# Mutating a nanobody against a YppE family protein

The target is a YppE family protein from Bacillaceae: MKIEELIIGTEKMKDYLTKTDEIYESVRETKEEADFYSTIKPFVDEIHEYSEQWCEQASNWVKENKPRNIYPQQLDAAKENLREICVQAFFPKTSYSRFKHNVHSINYTLEKLLTEIRKKEK

The starting nanobody, numbered sequentially rather than by an antibody scheme: QVQLVETGGGLVQPGGSLKLSCAASGSILPGDDMGWYRQAPGKQRELVATMDFLGRTKSEDSVKGRFTISRDNAKNTVYLQMNSLKPEDTAVYYCNALRTFGTKANYWGQGTQVTVSS

Predicted structure:
Amino acid sequence: MKIEELIIGTEKMKDYLTKTDEIYESVRETKEEADFYSTIKPFVDEIHEYSEQWCEQASNWVKENKPRNIYPQQLDAAKENLREICVQAFFPKTSYSRFKHNVHSINYTLEKLLTEIRKKEK
Amino acid sequence: QVQLVETGGGLVQPGGSLKLSCAASGSILPGDDMGWYRQAPGKQRELVATMDFLGRTKSEDSVKGRFTISRDNAKNTVYLQMNSLKPEDTAVYYCNALRTFGTKANYWGQGTQVTVSS
């Protein structure tokens, strides 16, 4: 797999994370319910499918290139956390600080992967 | 391959009403933000109303209280209800679908003419 494709794919994961965070902020502010079939399910299904695909590709790259600062287990955790919070964003039962902590944690892992990928480009 | 098709334009007297429709080809609306824009002769295209991914709506000040955006997910269609029409509302009205996350996209319709005149 080309390094450029993994960079684009990891940026796509960040886009999903950013949108998830935006949804959470909006739902908490307005308290309006999103429609399950037209909004929640398509959004969650898309993220669940893509994150699985991304995680496999990113983990393979990490196993092959062995960067110092990121491991497959961290990628799996970021995937699983995103899969959970993209649902939770529509139903904000989780405390604000816990949700934001998860957003920041996922973003940290994604940024760390991008940093290591870009080091290997040189 | 998404196409947006606007319908419902026409000639109407001042004070009248029109309802524009924007039908998307395919099975779902293609964007996370839907919008109506208009372009009068000799002017730049301007935003009229938006609806975001969660269904929140905004109308620009020039049309606030008169124009309402809505959608029917079953028909894969977005609407612009235009009331209390004025001659300055005369323009070609365009539907826009913008997707800002994941697989990004920006689609425009061909436009439908609205003419408000005696």

All structures and outcomes are computed rather than measured, with each change in binding reflecting how a structure prediction model rates that variant's interface.

## Step 1: F53W, L54I, T103K

With F53W and L54I in CDR2 and T103K in CDR3, the modelled interface deteriorates sharply. Originally, binder Phe53 rests against target Lys19, Ile23, Thr39 and Phe43, binder Leu54 touches target Ile23, and binder Thr103 hydrogen-bonds to target Lys12. The variant cannot be placed reliably, so crowding by tryptophan and repulsion between lysines are only possibilities.

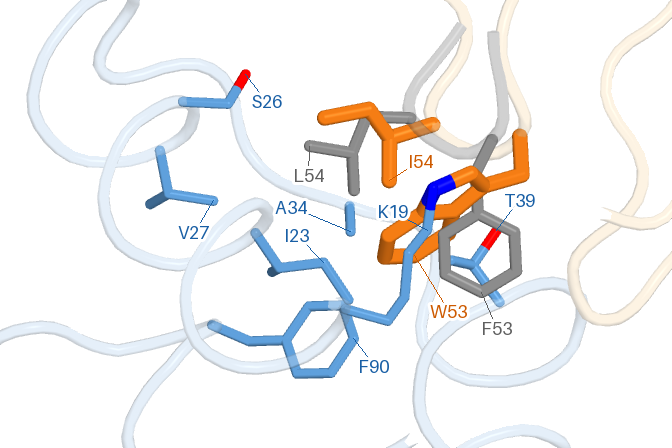
F53W and L54I overlaid on the earlier pose, with old side chains gray, new ones orange and target residues, including Ile23 and Thr39, blue. The close-ups each come from a single predicted structure, whose polar contacts are dashed; the text follows the consensus of the predictions, so the two can differ.

## Step 2: F101V

The CDR3 mutation F101V comes out far behind in the prediction. Binder Phe101 lies against target Tyr16, Lys19 and Phe43. Valine probably cannot span this patch of aromatic rings and lysine methylene groups.

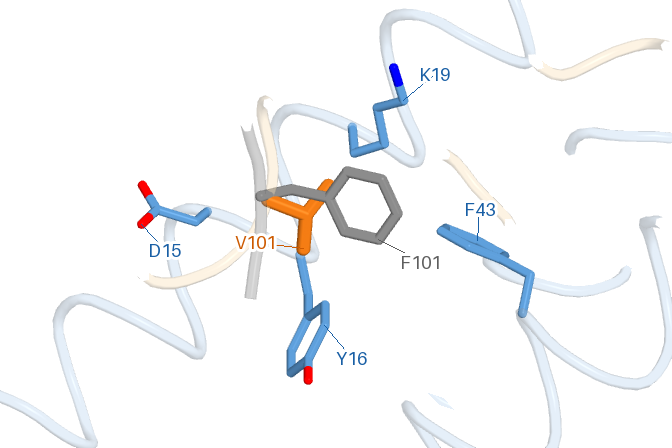
F101V beside target Tyr16, Lys19 and Phe43.

## Step 3: T103R

T103R underperforms badly in silico. It replaces the binder hydroxyl that bonds to target Lys12 with a long, positive side chain. No dependable pose emerges, but repulsion between like charges is a reasonable inference.

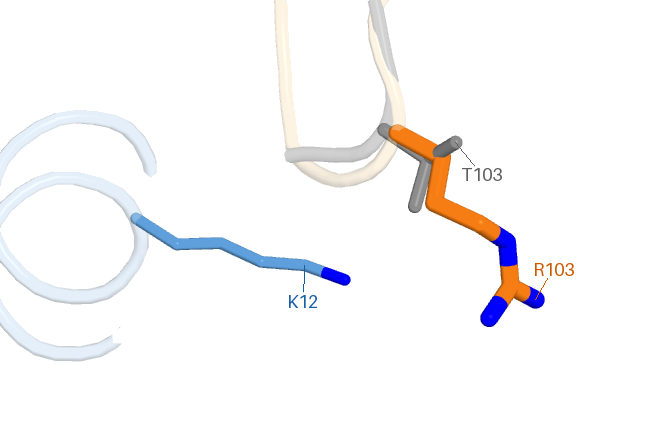
T103R overlaid on the earlier pose near target Lys12.

## Step 4: F101Q

By the score, F101Q is far inferior. Glutamine reaches farther than valine, yet its polar amide is probably a poor substitute for a ring against target Tyr16 and Phe43.

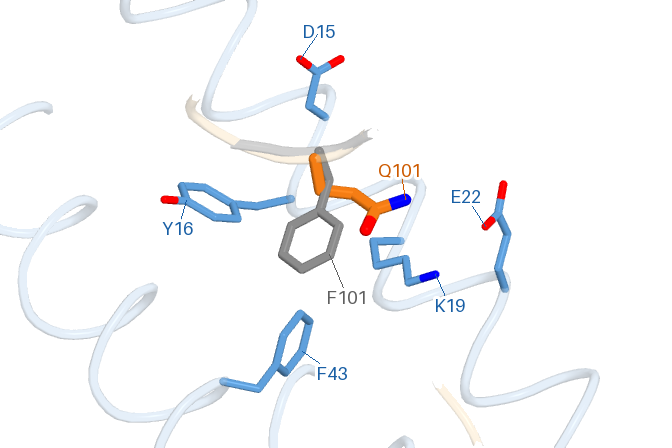
F101Q overlaid on the earlier pose near target Tyr16, Lys19 and Phe43.

## Step 5: F53N

The modelled interface deteriorates greatly with F53N. Asparagine is small and polar, so it likely gives up the hydrophobic contact that binder Phe53 makes with target Ile23 and Phe43. This step cannot separate size from polarity.

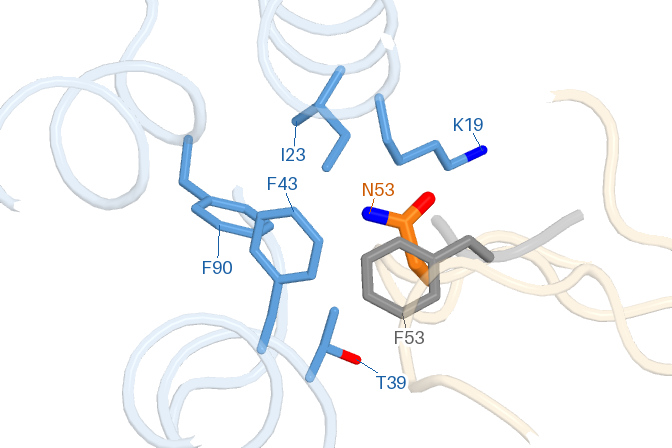
F53N beside target Ile23, Thr39 and Phe43.

## Step 6: F53Y, L54F, F101L

Together, F53Y, L54F and F101L fall far behind in the prediction. Both CDR2 side chains grow beside target Ile23, while CDR3 loses its ring against target Tyr16. All three mutations look conservative, which suggests that shape matters alongside hydrophobicity.

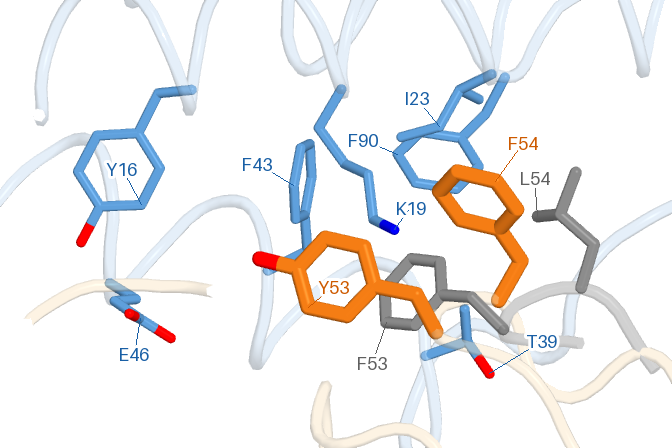
F53Y and L54F beside target Ile23, Thr39 and Phe90.

## Step 7: D32E, F53D, G102R

The combination of D32E, F53D and G102R underperforms heavily in silico. It lengthens the CDR1 residue salt-bridged to target Lys19, brings charge to a largely nonpolar patch, and replaces a CDR3 glycine that only grazes target Lys12, Asp15 and Tyr16. Any of these could be responsible.

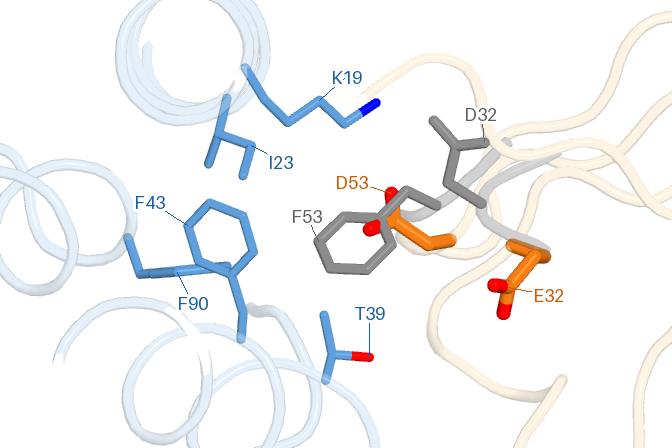
F53D and D32E overlaid on the earlier pose near target Lys19, Ile23 and Phe43.

## Step 8: K104R

K104R, in CDR3, is much inferior by the score. Binder Lys104 forms a salt bridge with target Asp15, and arginine keeps the necessary charge. The variant has no trustworthy pose, and the contacts do not explain so large a loss.

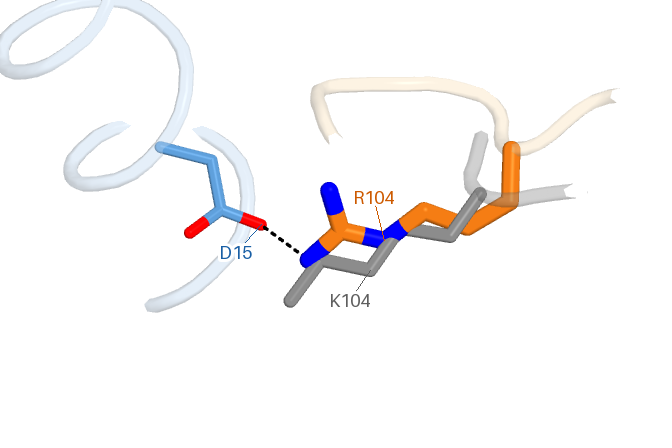
K104R beside target Asp15.

## Step 9: D32I, R99Y, F101L

Under D32I, R99Y and F101L, the modelled interface deteriorates severely. Binder Asp32 and CDR3's Arg99 lose the charges that pair with target Lys19 and Glu46, respectively. The ring at binder position 101 also disappears, so the costs cannot be separated.

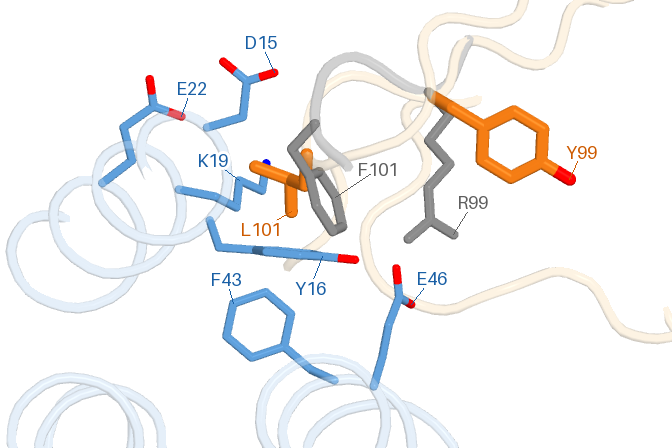
F101L and R99Y overlaid on the earlier pose near target Tyr16, Phe43 and Glu46.

## Step 10: G31L

G31L, in CDR1, comes out ahead in the prediction and replaces the starting sequence as the working design. Glycine makes no consistent contact, whereas leucine settles against target Pro42 and Phe43. Binder Pro30 also gains contact with target Pro42, although binder Asp32 loses its salt bridge to target Lys19. Covering more nonpolar surface apparently outweighs that loss.

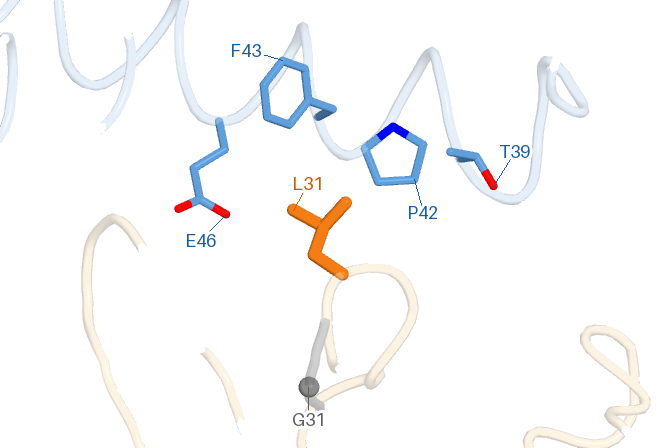
G31L near target Pro42 and Phe43, with the old binder overlaid on the new pose.

## Step 11: P30F

Added to the Leu31 design, P30F underperforms greatly in silico. Binder Pro30 sits against target Pro42 and restricts the CDR1 backbone. Phenylalanine may be too bulky for that spot, though no reliable pose confirms this.

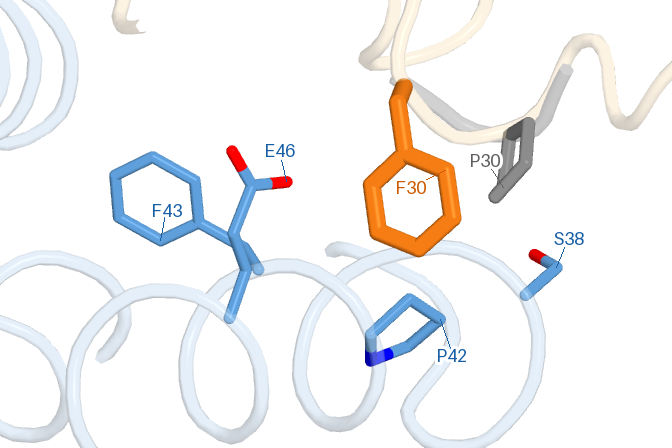
P30F beside target Ser38 and Pro42.

## Step 12: R99Y, F101L, G102S

R99Y, F101L and G102S leave the design far inferior by the score. CDR3 gives up its charge pairing with target Glu46, its ring against target Tyr16 and Phe43, and a flexible glycine. Leucine at 101 again accompanies a loss, but is not tested alone.

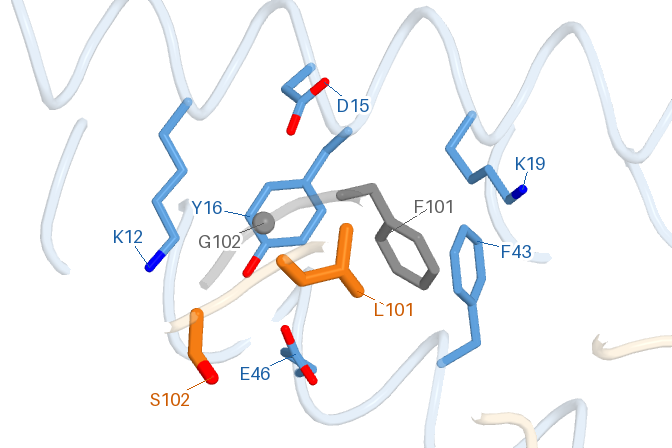
F101L and G102S overlaid on the earlier pose near target Asp15, Tyr16 and Phe43.

## Step 13: F53K, R99H, G102Q

The prediction puts F53K, R99H and G102Q far behind. Lysine at binder position 53 may repel target Lys19, and mostly neutral histidine is unlikely to sustain the salt bridge to target Glu46. Glutamine could also crowd the space beside the former glycine.

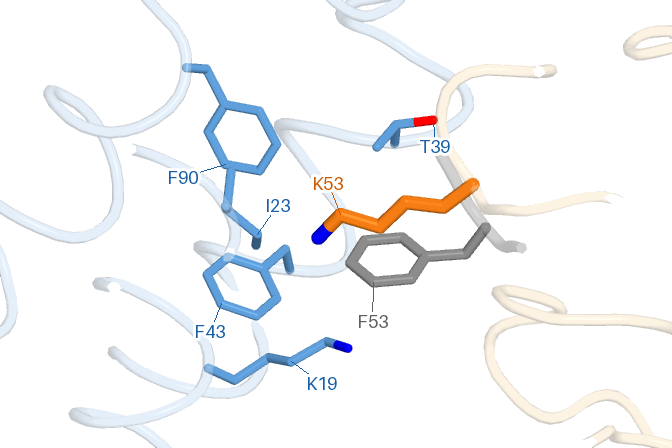
F53K overlaid on the earlier pose near target Lys19, Ile23 and Thr39.

## Step 14: L31Y, R56V, K104R

With L31Y, R56V and K104R, the modelled interface deteriorates. Binder Tyr31 keeps contact with target Pro42 and Phe43 and adds a hydrogen bond to target Glu46. Binder Arg104 forms a salt bridge with target Asp15, which the working design's lysine only brushes. In CDR2, however, Val56 loses arginine's hydrogen bond to target Ser26. That loss may contribute, and the added contacts do not ensure a better prediction.

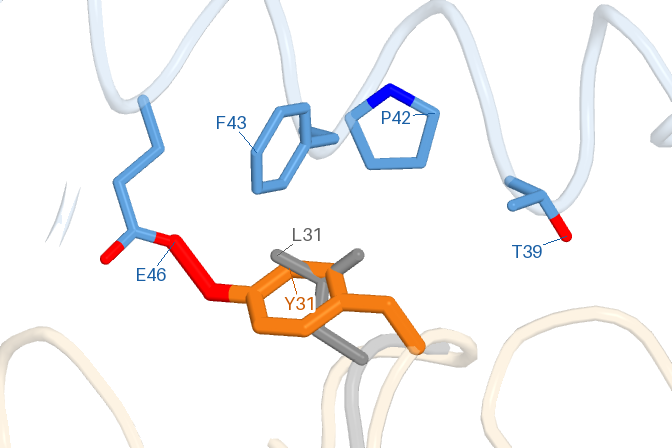
L31Y beside target Pro42, Phe43 and Glu46.

## Step 15: P30S, F53L, T103D

The variant with P30S, F53L and T103D outperforms the working design in silico, and all three mutations are carried forward. Binder Ser30 trades proline's contact with target Pro42 for packing against target Ser38 and a hydrogen bond to its backbone. Binder Asp103 turns the hydrogen bond with target Lys12 into a salt bridge. Binder Leu53 keeps target Thr39 but loses Lys19 and Ile23. The new polar contacts plausibly offset that reduced packing, although no single mutation can take the credit.

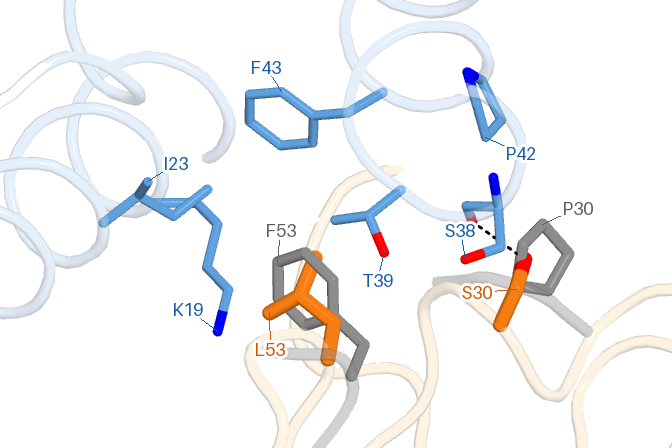
F53L and P30S beside target Ser38, Thr39 and Pro42.

## Step 16: S30N, L54F, T100I

Against this new working design, S30N, L54F and T100I come out far behind in the prediction. Binder Leu54 now nestles among target Ile23, Val27 and Phe90, where a ring may not fit. Asparagine could disturb the bond to target Ser38, while CDR3's Thr100 has only a glancing contact with target Lys19 to lose.

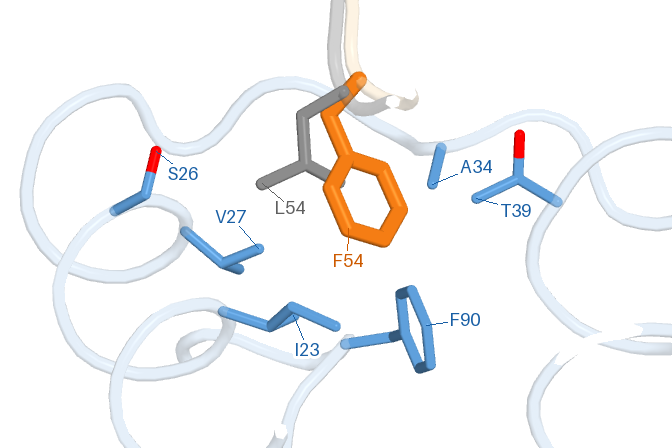
L54F overlaid on the earlier pose near target Ile23, Val27 and Phe90.

## Step 17: L31M, R56N, G102E

L31M, R56N and G102E prove far inferior by the score, with no reliable pose. Flexible methionine may fit target Thr39, Pro42 and Phe43 less snugly than leucine, and asparagine may fall short of target Ser26. Glutamate at binder position 102 could also repel target Asp15 and Glu46.

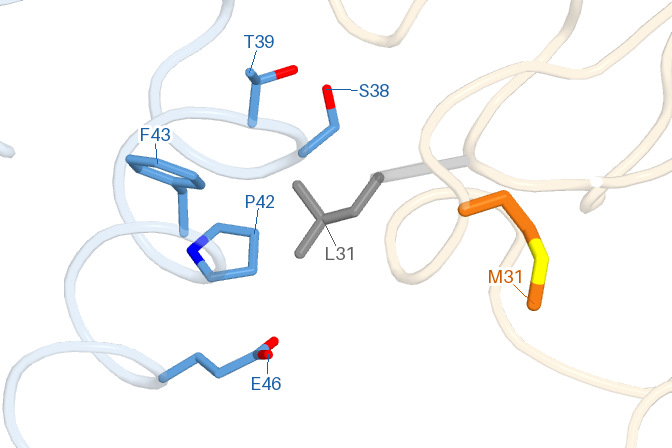
L31M overlaid on the earlier pose near target Thr39, Pro42 and Phe43.

## The design with P30S, G31L, F53L and T103D

The best design combines steps 10 and 15. It far outperforms the start in silico, and its interface is predicted with moderate confidence.

Its sequence is: QVQLVETGGGLVQPGGSLKLSCAASGSILSLDDMGWYRQAPGKQRELVATMDLLGRTKSEDSVKGRFTISRDNAKNTVYLQMNSLKPEDTAVYYCNALRTFGDKANYWGQGTQVTVSS

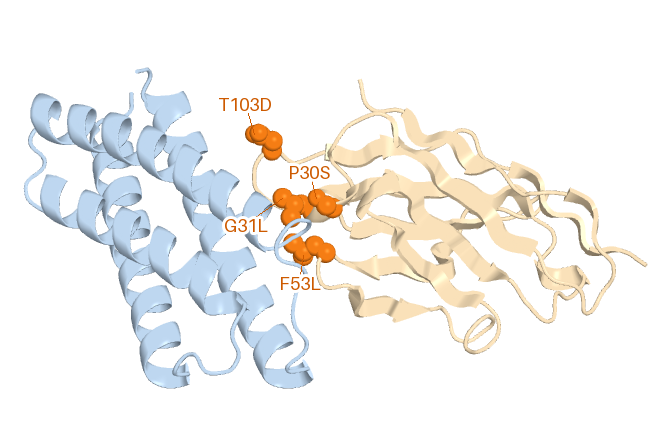
The whole final complex, with the target pale blue, the binder pale orange and the mutated side chains as orange spheres.

## What this target wants from a binder

The predictions favor a hydrophobic centre: binder Phe101 against target Tyr16, Lys19 and Phe43, Leu31 against target Thr39, Pro42 and Phe43, and Leu54 against target Ile23, Val27 and Phe90. Binder position 53 appears to suit a nonpolar side chain, with leucine accepted alongside Ser30 and Asp103.

Around that centre they favor complementary charges, pairing binder Arg99, Asp103 and Lys104 with target Glu46, Lys12 and Asp15, respectively. Hydrogen bonds link binder Ser30 and framework Asn73 to target Ser38, and binder Arg56 to target Ser26.

Single mutations in the binder argue against valine or glutamine at 101, asparagine at 53, phenylalanine at 30, and arginine at 103 or 104. The predictions also disfavor replacing binder Leu54, Arg56, Arg99 or Gly102, though that evidence comes only from combined mutations.